# Mutating an antibody Fv against a DUF6455 domain-containing protein

The target was a DUF6455 domain-containing protein from Rubellimicrobium.

Target sequence: MTLSERLDAWRERRELRREFARVTSDEIDDYGLSYGEFRALALMPTEQLARMDEMARINGLDPARLDRDRALRIAAALTCTRCREQGRCREALDGGALAPETGFCPNVETYRMLAAE

Starting Fv, with the heavy chain (HC) and light chain (LC) each numbered sequentially: VH: DVQLQESGPSLVKPSQTLSLTCSVTGDSVAKKGWSWIRKFPGNRLEYMGYVAYTGDTAYNPSLKSRISITRDTSKNQYYLDLNSVTTEDTATYYCANTKGEYWGQGTLVTVSA VL: DIVLTQSPATLSVTPGNSVSLSCRASQSVGRNLHWYQQKSHESPRLLIKYASISLSGIPSRFSGSGSGTDFTLSINSVETEDFGMYFCQQILEDPPTFGGGTKLEIK

Folding the sequences together gives this model.
Amino acid sequence: MTLSERLDAWRERRELRREFARVTSDEIDDYGLSYGEFRALALMPTEQLARMDEMARINGLDPARLDRDRALRIAAALTCTRCREQGRCREALDGGALAPETGFCPNVETYRMLAAE
Amino acid sequence: DVQLQESGPSLVKPSQTLSLTCSVTGDSVAKKGWSWIRKFPGNRLEYMGYVAYTGDTAYNPSLKSRISITRDTSKNQYYLDLNSVTTEDTATYYCANTKGEYWGQGTLVTVSA
Amino acid sequence: DIVLTQSPATLSVTPGNSVSLSCRASQSVGRNLHWYQQKSHESPRLLIKYASISLSGIPSRFSGSGSGTDFTLSINSVETEDFGMYFCQQILEDPPTFGGGTKLEIK
Repeated sequence: MTLSERLDAWRERRELRREFARVTSDEIDDYGLSYGEFRALALMPTEQLARMDEMARINGLDPARLDRDRALRIAAALTCTRCREQGRCREALDGGALAPETGFCPNVETYRMLAAE
Repeated sequence: DVQLQESGPSLVKPSQTLSLTCSVTGDSVAKKGWSWIRKFPGNRLEYMGYVAYTGDTAYNPSLKSRISITRDTSKNQYYLDLNSVTTEDTATYYCANTKGEYWGQGTLVTVSA
Repeated sequence: DIVLTQSPATLSVTPGNSVSLSCRASQSVGRNLHWYQQKSHESPRLLIKYASISLSGIPSRFSGSGSGTDFTLSINSVETEDFGMYFCQQILEDPPTFGGGTKLEIK
């Protein structure tokens, strides 16, 4: 079974969770994703992806901007999968945090920079 | 169903401290952000400050030496204290959540001798 | 502080006509701009968040556009209930400042 076939079978068992989780074999090759990186992206809870979009929005960026540049979406998501502040992120967003309160997020500088373009 | 209601004096003398209470129902004041905003005669809005979900505060620099925003989770209320008021502090005072989704009805406070 | 300049200060319109209200920021706020309506003797009501996202229950005749420093609130076919004050607010930097407002009144 090829890597692509294993990933497709794995995605099917977990159901299609969202557009992002349907990383293709071409994208794996094009971006140089390891199996571990792909798995981390495909395992992202729906709530974490929603928090990532909301964090971008709070920091001035329309999250759709990330959808138009797949590499940026993947890089931001990989950063979130490695983030150790997920509980703090959830508390901030549930609490109605404004942009100045989001400095703990490792993606904030990226969001701010893209919003300024 | 979140509701906010301001309460406090409608008349305060110059040099005194203006103290207002916002009572919140339908949500907890803990771990959420809550703000005070005022509208002057002439329809100008001024953001006064907020208590963040962390309990930390941020104040408008124009008011920084005079303003204090605090909360009491046991009463589900948060408060505005504005020191050393003058007639220029006459305004309608609103409480609101930091997202701007829920507002109190507003309370007019007049500062007059 | 980020200054928001709203224009015009007053806008007279006959019901049924369409209008646009301008908000300009002294520095970029990205898409972090909210629009509020405040009618006489009422509290502000959030209409549009993040430049263009309408809140639930807001009539479809209201729409927002813009990013960076230049923002517009559009009201298609103004109704008599729409008259009142309109404020923009930036929510990127502390303090989250308001614009000076536009008064929408019957012509």

All structures and binding effects described here were predicted by computation, and none was measured.

## Trial 1: HC Lys32 to histidine

The starting design served as the template, the best design so far. The mutation put histidine in place of HC Lys32, which lay in CDR-H1 against target Asp94. Predicted affinity was lower.

Histidine hydrogen-bonded to the Asp94 backbone, but HC Tyr53 lost touch with target Glu101, and HC Thr98 with target Leu98. The rigid ring may have unsettled these other contacts. Lysine stayed.

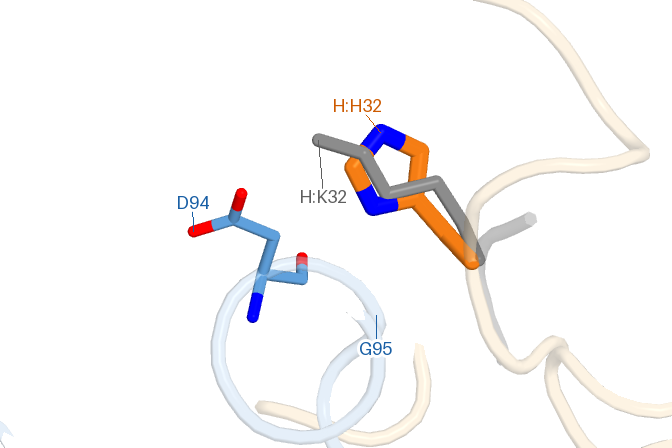
Histidine in place of HC Lys32 near target Asp94 and Gly95, with the old side chain gray, the new one orange and target residues blue. Each close-up shows one of several predicted models, with close polar atoms joined by dashes; the description keeps to bonds found in a majority of the models.

## Trial 2: LC Arg31 to leucine

LC Arg31, in CDR-L1, touched target Asp62 and shared a backbone-to-backbone hydrogen bond with target Gly60. With leucine in its place, predicted affinity was about the same.

Leucine preserved both interactions, although HC Thr98 slipped off target Leu98. Arginine's charge apparently added little, even beside an aspartate. The template was unchanged.

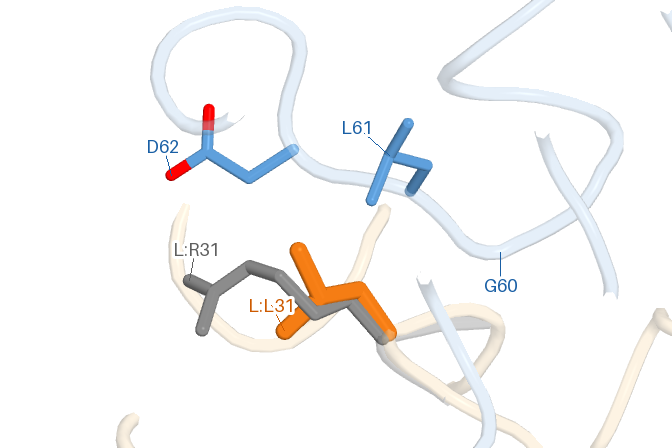
Leucine in place of LC Arg31, with target Gly60, Leu61 and Asp62.

## Trial 3: HC Tyr50 to methionine

Methionine went in place of HC Tyr50, a CDR-H2 residue resting on target Leu98. This variant was expected to be a much weaker binder.

No reliable binding arrangement emerged, so its contacts could not be read. A flexible chain was probably a poor substitute for a broad, rigid ring against leucine. Tyrosine was kept.

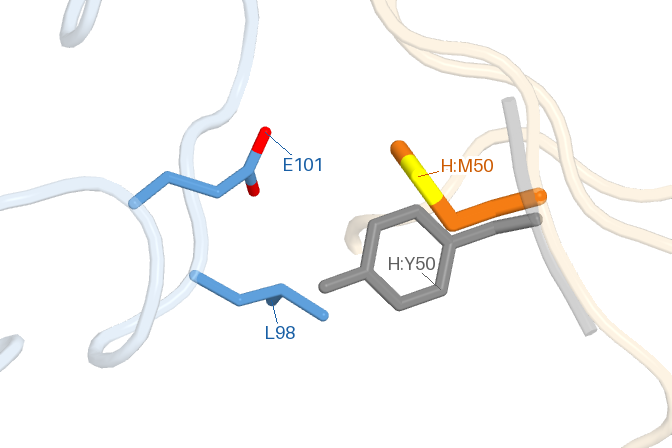
Methionine in place of HC Tyr50, overlaid on the template's pose, with target Leu98 and Glu101.

## Trial 4: LC Leu92 to methionine

In CDR-L3, LC Leu92 sat against Asn59 in a target helix. Methionine in its place gave a higher predicted affinity.

The new residue held on to Asn59 and also reached Arg112, in another helical stretch of the target. Longer and unbranched, methionine plausibly spanned a gap that leucine could not. This variant became the template.

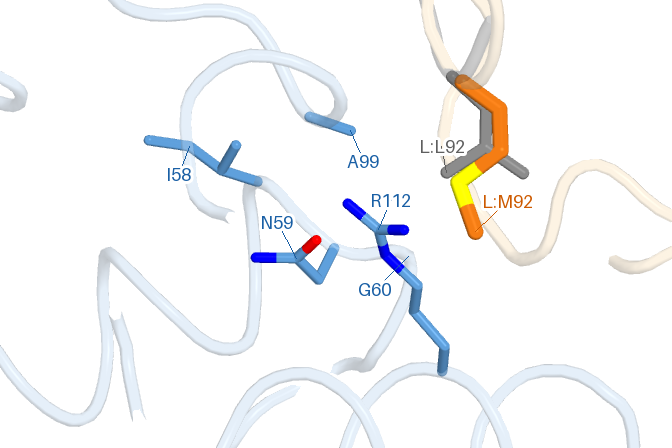
Methionine in place of LC Leu92, with target Ile58, Asn59, Gly60, Ala99 and Arg112.

## Trial 5: HC Lys32 to histidine

Histidine in place of HC Lys32 was tried on the new template, where the lysine leaned on target Gly95. The result was expected to be a weaker binder.

Histidine kept that contact and added a hydrogen bond to the target's Asp94 backbone, so the contacts did not explain the decline. Losing a positive charge near an aspartate might have contributed. Lysine remained.

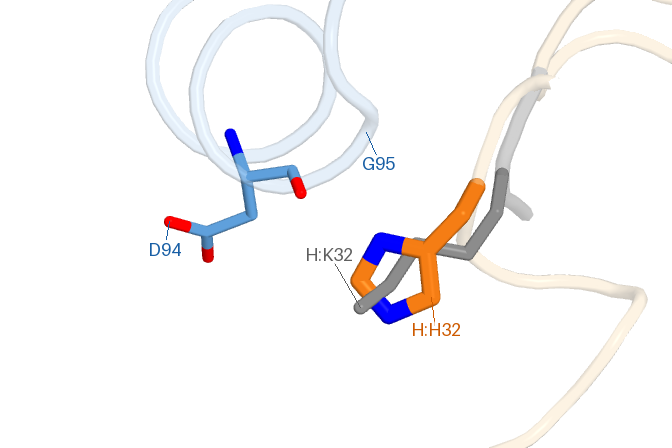
Histidine in place of HC Lys32, with target Asp94 and Gly95.

## Trial 6: HC Lys99 to isoleucine

This trial placed isoleucine in CDR-H3 in place of HC Lys99, which contacted Gly96 in a target loop. Predicted affinity hardly moved.

Isoleucine only grazed target Gly96 and Leu98, while LC Ile91 gained contact with that leucine. The small loss and gain may have cancelled, and the mutation was not adopted.

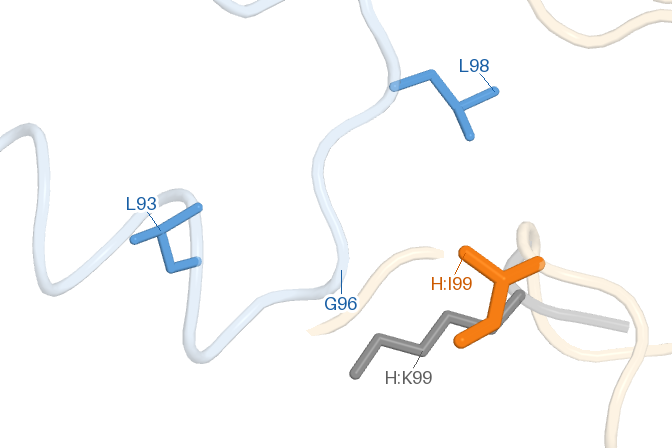
Isoleucine in place of HC Lys99, with target Leu93, Gly96 and Leu98.

## Trial 7: LC Tyr50 to arginine

LC Tyr50, in CDR-L2, lay along Arg57 of a target helix. When arginine was put in its place, predicted affinity was far lower.

The complex could no longer be modelled with confidence. Aromatic rings often pair well with arginine, whereas a second arginine brings a like charge, which may explain the drop. The template kept its tyrosine.

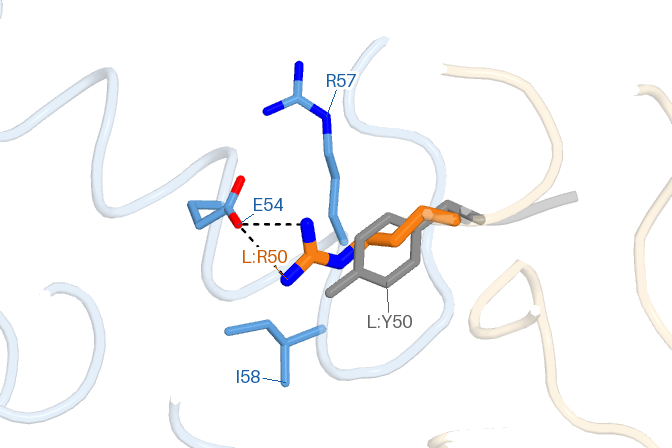
Arginine in place of LC Tyr50, with target Glu54, Arg57 and Ile58.

## Trial 8: LC Glu93 to histidine

Histidine was introduced in place of LC Glu93, a CDR-L3 residue that only brushed target Pro100. The variant was expected to bind about as well as the template.

Histidine found no lasting contact with the target, suggesting that this position lay at the fringe of the interface. Glutamate was retained.

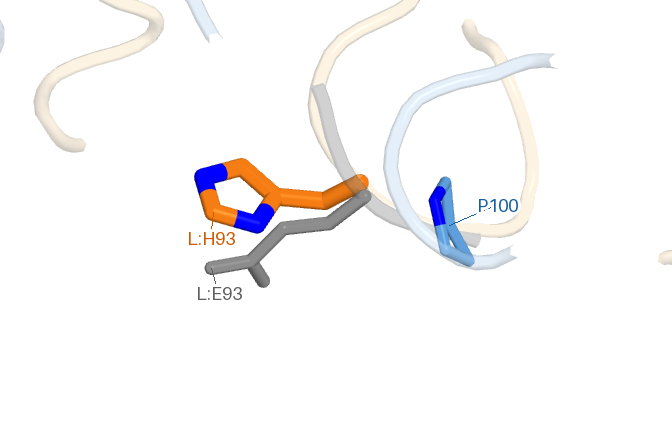
Histidine in place of LC Glu93, with target Pro100.

## Trial 9: LC Asn32 to leucine

From CDR-L1, LC Asn32 hydrogen-bonded to the backbone of target Ile58 and Gly60. Leucine in its place produced what was expected to be a far weaker binder.

Leucine touched target Ile58, Asn59 and Gly60, but its side chain could not form hydrogen bonds. Other contacts vanished too: HC Lys32 with target Gly95, LC Ile53 with target Arg57, and LC Met92 with target Asn59. Covering polar backbone with a nonpolar group likely cost energy and shifted the fit. Asparagine stayed.

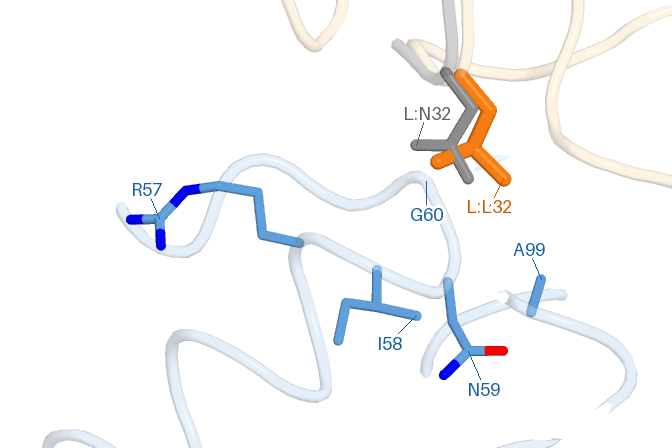
Leucine in place of LC Asn32, with target Arg57, Ile58, Asn59, Gly60 and Ala99.

## Trial 10: HC Lys32 to threonine

Threonine was tested in place of HC Lys32, whose partner in the template was target Gly95. Predicted affinity came out lower.

Threonine still touched Gly95, so no lost contact accounted for this. Like histidine, it lacks lysine's reach and dependable positive charge, either of which might matter near target Asp94. The mutation was discarded.

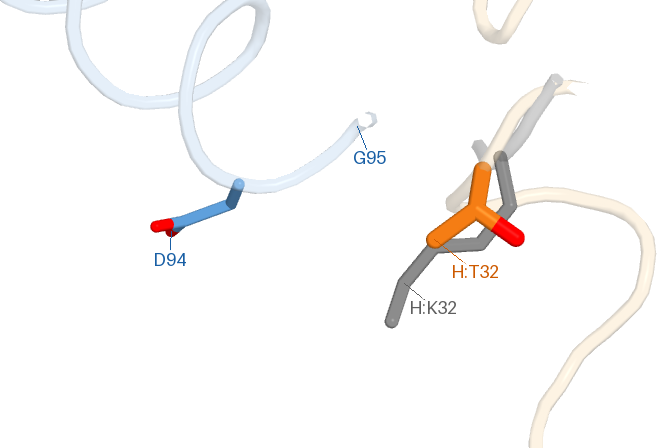
Threonine in place of HC Lys32, with target Asp94 and Gly95.

## Trial 11: HC Tyr50 to leucine

The mutation was leucine in place of HC Tyr50, the ring lying against target Leu98. A much lower predicted affinity followed.

As with methionine, the model settled on no trustworthy pose. Hydrophobicity alone seemed insufficient here, pointing to tyrosine's flat shape or perhaps its hydroxyl. The template stood.

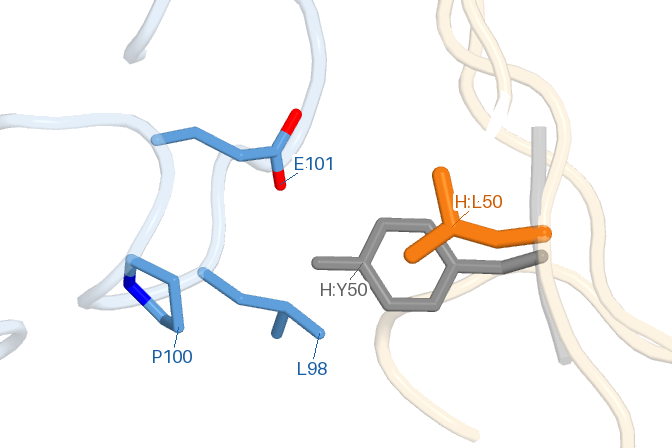
Leucine in place of HC Tyr50, superimposed on the template's pose, with target Leu98, Pro100 and Glu101.

## Trial 12: HC Asp56 to glutamate

HC Asp56, in CDR-H2, had no consistent partner on the target. Glutamate in its place left predicted affinity essentially unchanged.

The longer side chain carried the same charge and still did not engage the target, so it presumably had little to alter. Aspartate was kept.

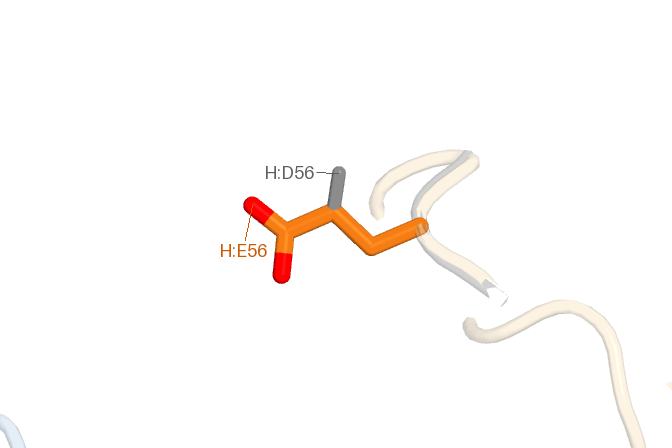
Glutamate in place of HC Asp56, with no target residue near enough to be drawn.

## Trial 13: LC Ile91 to glutamine

Glutamine went in place of LC Ile91, a CDR-L3 residue in glancing contact with target Ala99. This design was expected to be a stronger binder.

Glutamine settled against target Leu98. HC Lys99 also reached Leu98 and gained a hydrogen bond to the target's Ala97 backbone. In exchange, LC Asn32 gave up its bond to target Gly60, and LC Ile53 parted from target Arg57. The longer, more flexible side chain may have let both CDR3 loops close around Leu98. The mutation joined LC Met92 in the template.

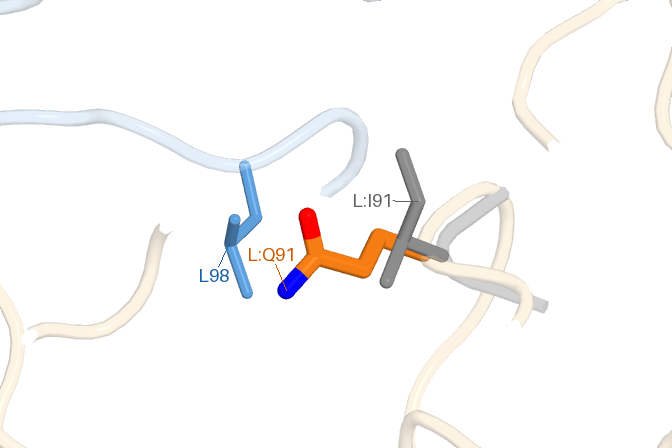
Glutamine in place of LC Ile91, with target Leu98.

## Trial 14: HC Tyr50 to lysine

On the updated template, HC Tyr50 still bore on target Leu98. With lysine in its place, predicted affinity was lower.

Lysine maintained that contact and formed a salt bridge with target Glu101, which HC Ala52 now touched as well. HC Lys99 gained a salt bridge with target Glu54 but lost its side-on contact with Leu98, and LC Asp94 came close to the like charge of target Glu101. The new ion pairs apparently could not make up for these costs and the missing ring. Tyrosine stayed.

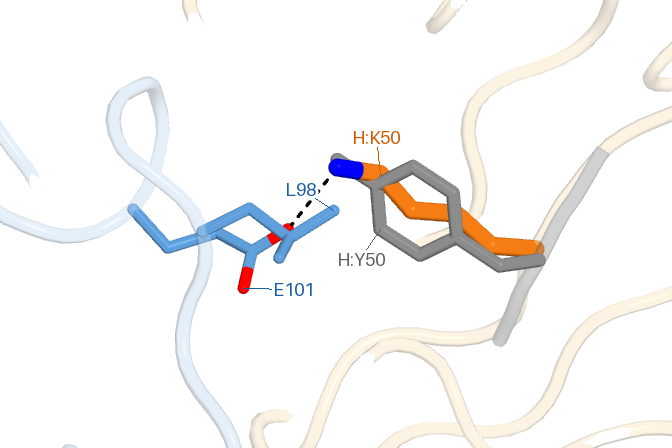
Lysine in place of HC Tyr50, with target Leu98 and Glu101.

## Trial 15: HC Ala52 to arginine

Arginine was put in place of HC Ala52, which just skimmed target Glu101 from CDR-H2. The variant was expected to be neither a stronger nor a weaker binder.

Arginine lay against Glu101 without forming a salt bridge, and HC Lys32 lost the hydrogen bond it made to the target's Asp94 backbone in this template. These effects may have balanced. Alanine was retained.

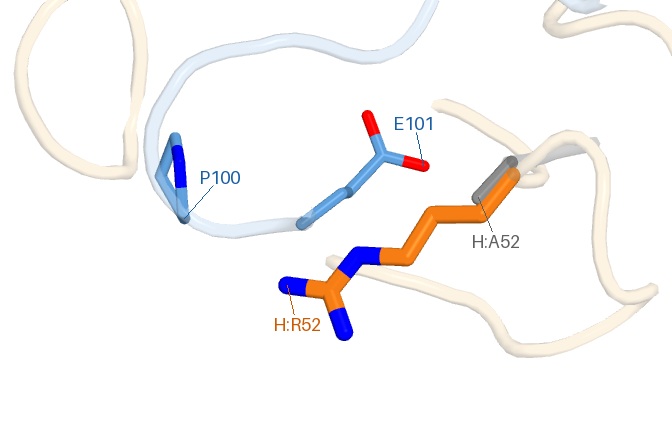
Arginine in place of HC Ala52, with target Pro100 and Glu101.

## Trial 16: LC Arg31 to alanine

This trial put alanine in place of LC Arg31, which met target Asp62 and bonded through its backbone to target Gly60. Predicted affinity stayed about level.

The Asp62 contact disappeared, the backbone bond survived, and LC Ile53 regained target Arg57. Together with the leucine variant, this suggested that the side chain mattered little here. The template was left as it was.

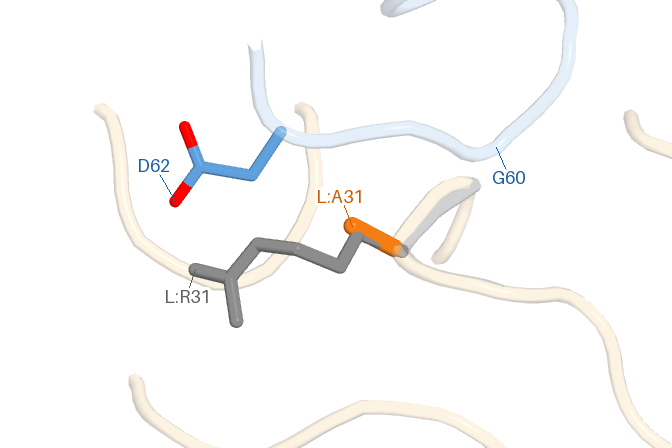
Alanine in place of LC Arg31, with target Gly60 and Asp62.

## What the predictions favored

The best design, from trial 13, carried glutamine in place of LC Ile91 and methionine in place of LC Leu92. Its interface was modelled with confidence, and its predicted affinity was far higher than the starting design's.

Final sequence: VH: DVQLQESGPSLVKPSQTLSLTCSVTGDSVAKKGWSWIRKFPGNRLEYMGYVAYTGDTAYNPSLKSRISITRDTSKNQYYLDLNSVTTEDTATYYCANTKGEYWGQGTLVTVSA VL: DIVLTQSPATLSVTPGNSVSLSCRASQSVGRNLHWYQQKSHESPRLLIKYASISLSGIPSRFSGSGSGTDFTLSINSVETEDFGMYFCQQQMEDPPTFGGGTKLEIK

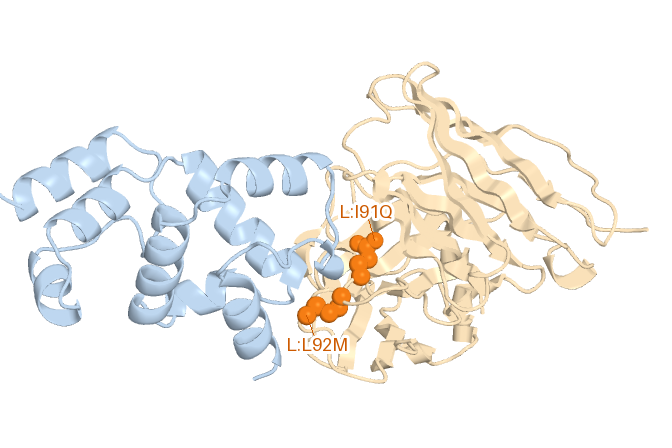
The final complex, with the target pale blue, the binder pale orange and the side chains that differ from the start as orange spheres.

Around the target loop bearing Leu98, the predictions favored an aromatic ring at HC Tyr50, the long polar side chain of LC Gln91 and, nearby, the long cationic HC Lys32. HC Gly33, Thr98 and Lys99 hydrogen-bonded to this loop's backbone, while HC Tyr53 covered the surface from target Glu91 to Glu101. Of those four, only Lys99 was mutated, and it tolerated isoleucine on an earlier template.

Along target Arg57 to Gly60, the predictions favored the ring of LC Tyr50, a small hydrogen-bonding side chain at LC Asn32 for the Ile58 backbone, and a flexible hydrophobic LC Met92 reaching target Arg112. LC Arg31, LC Glu93, HC Ala52 and HC Asp56 accepted the mutations tried without predicted gain.

The changes to avoid, by these predictions, were trading either Tyr50 for a non-aromatic residue, making LC Asn32 nonpolar, and shortening or neutralizing HC Lys32. An added hydrogen bond or salt bridge did not by itself ensure higher predicted affinity.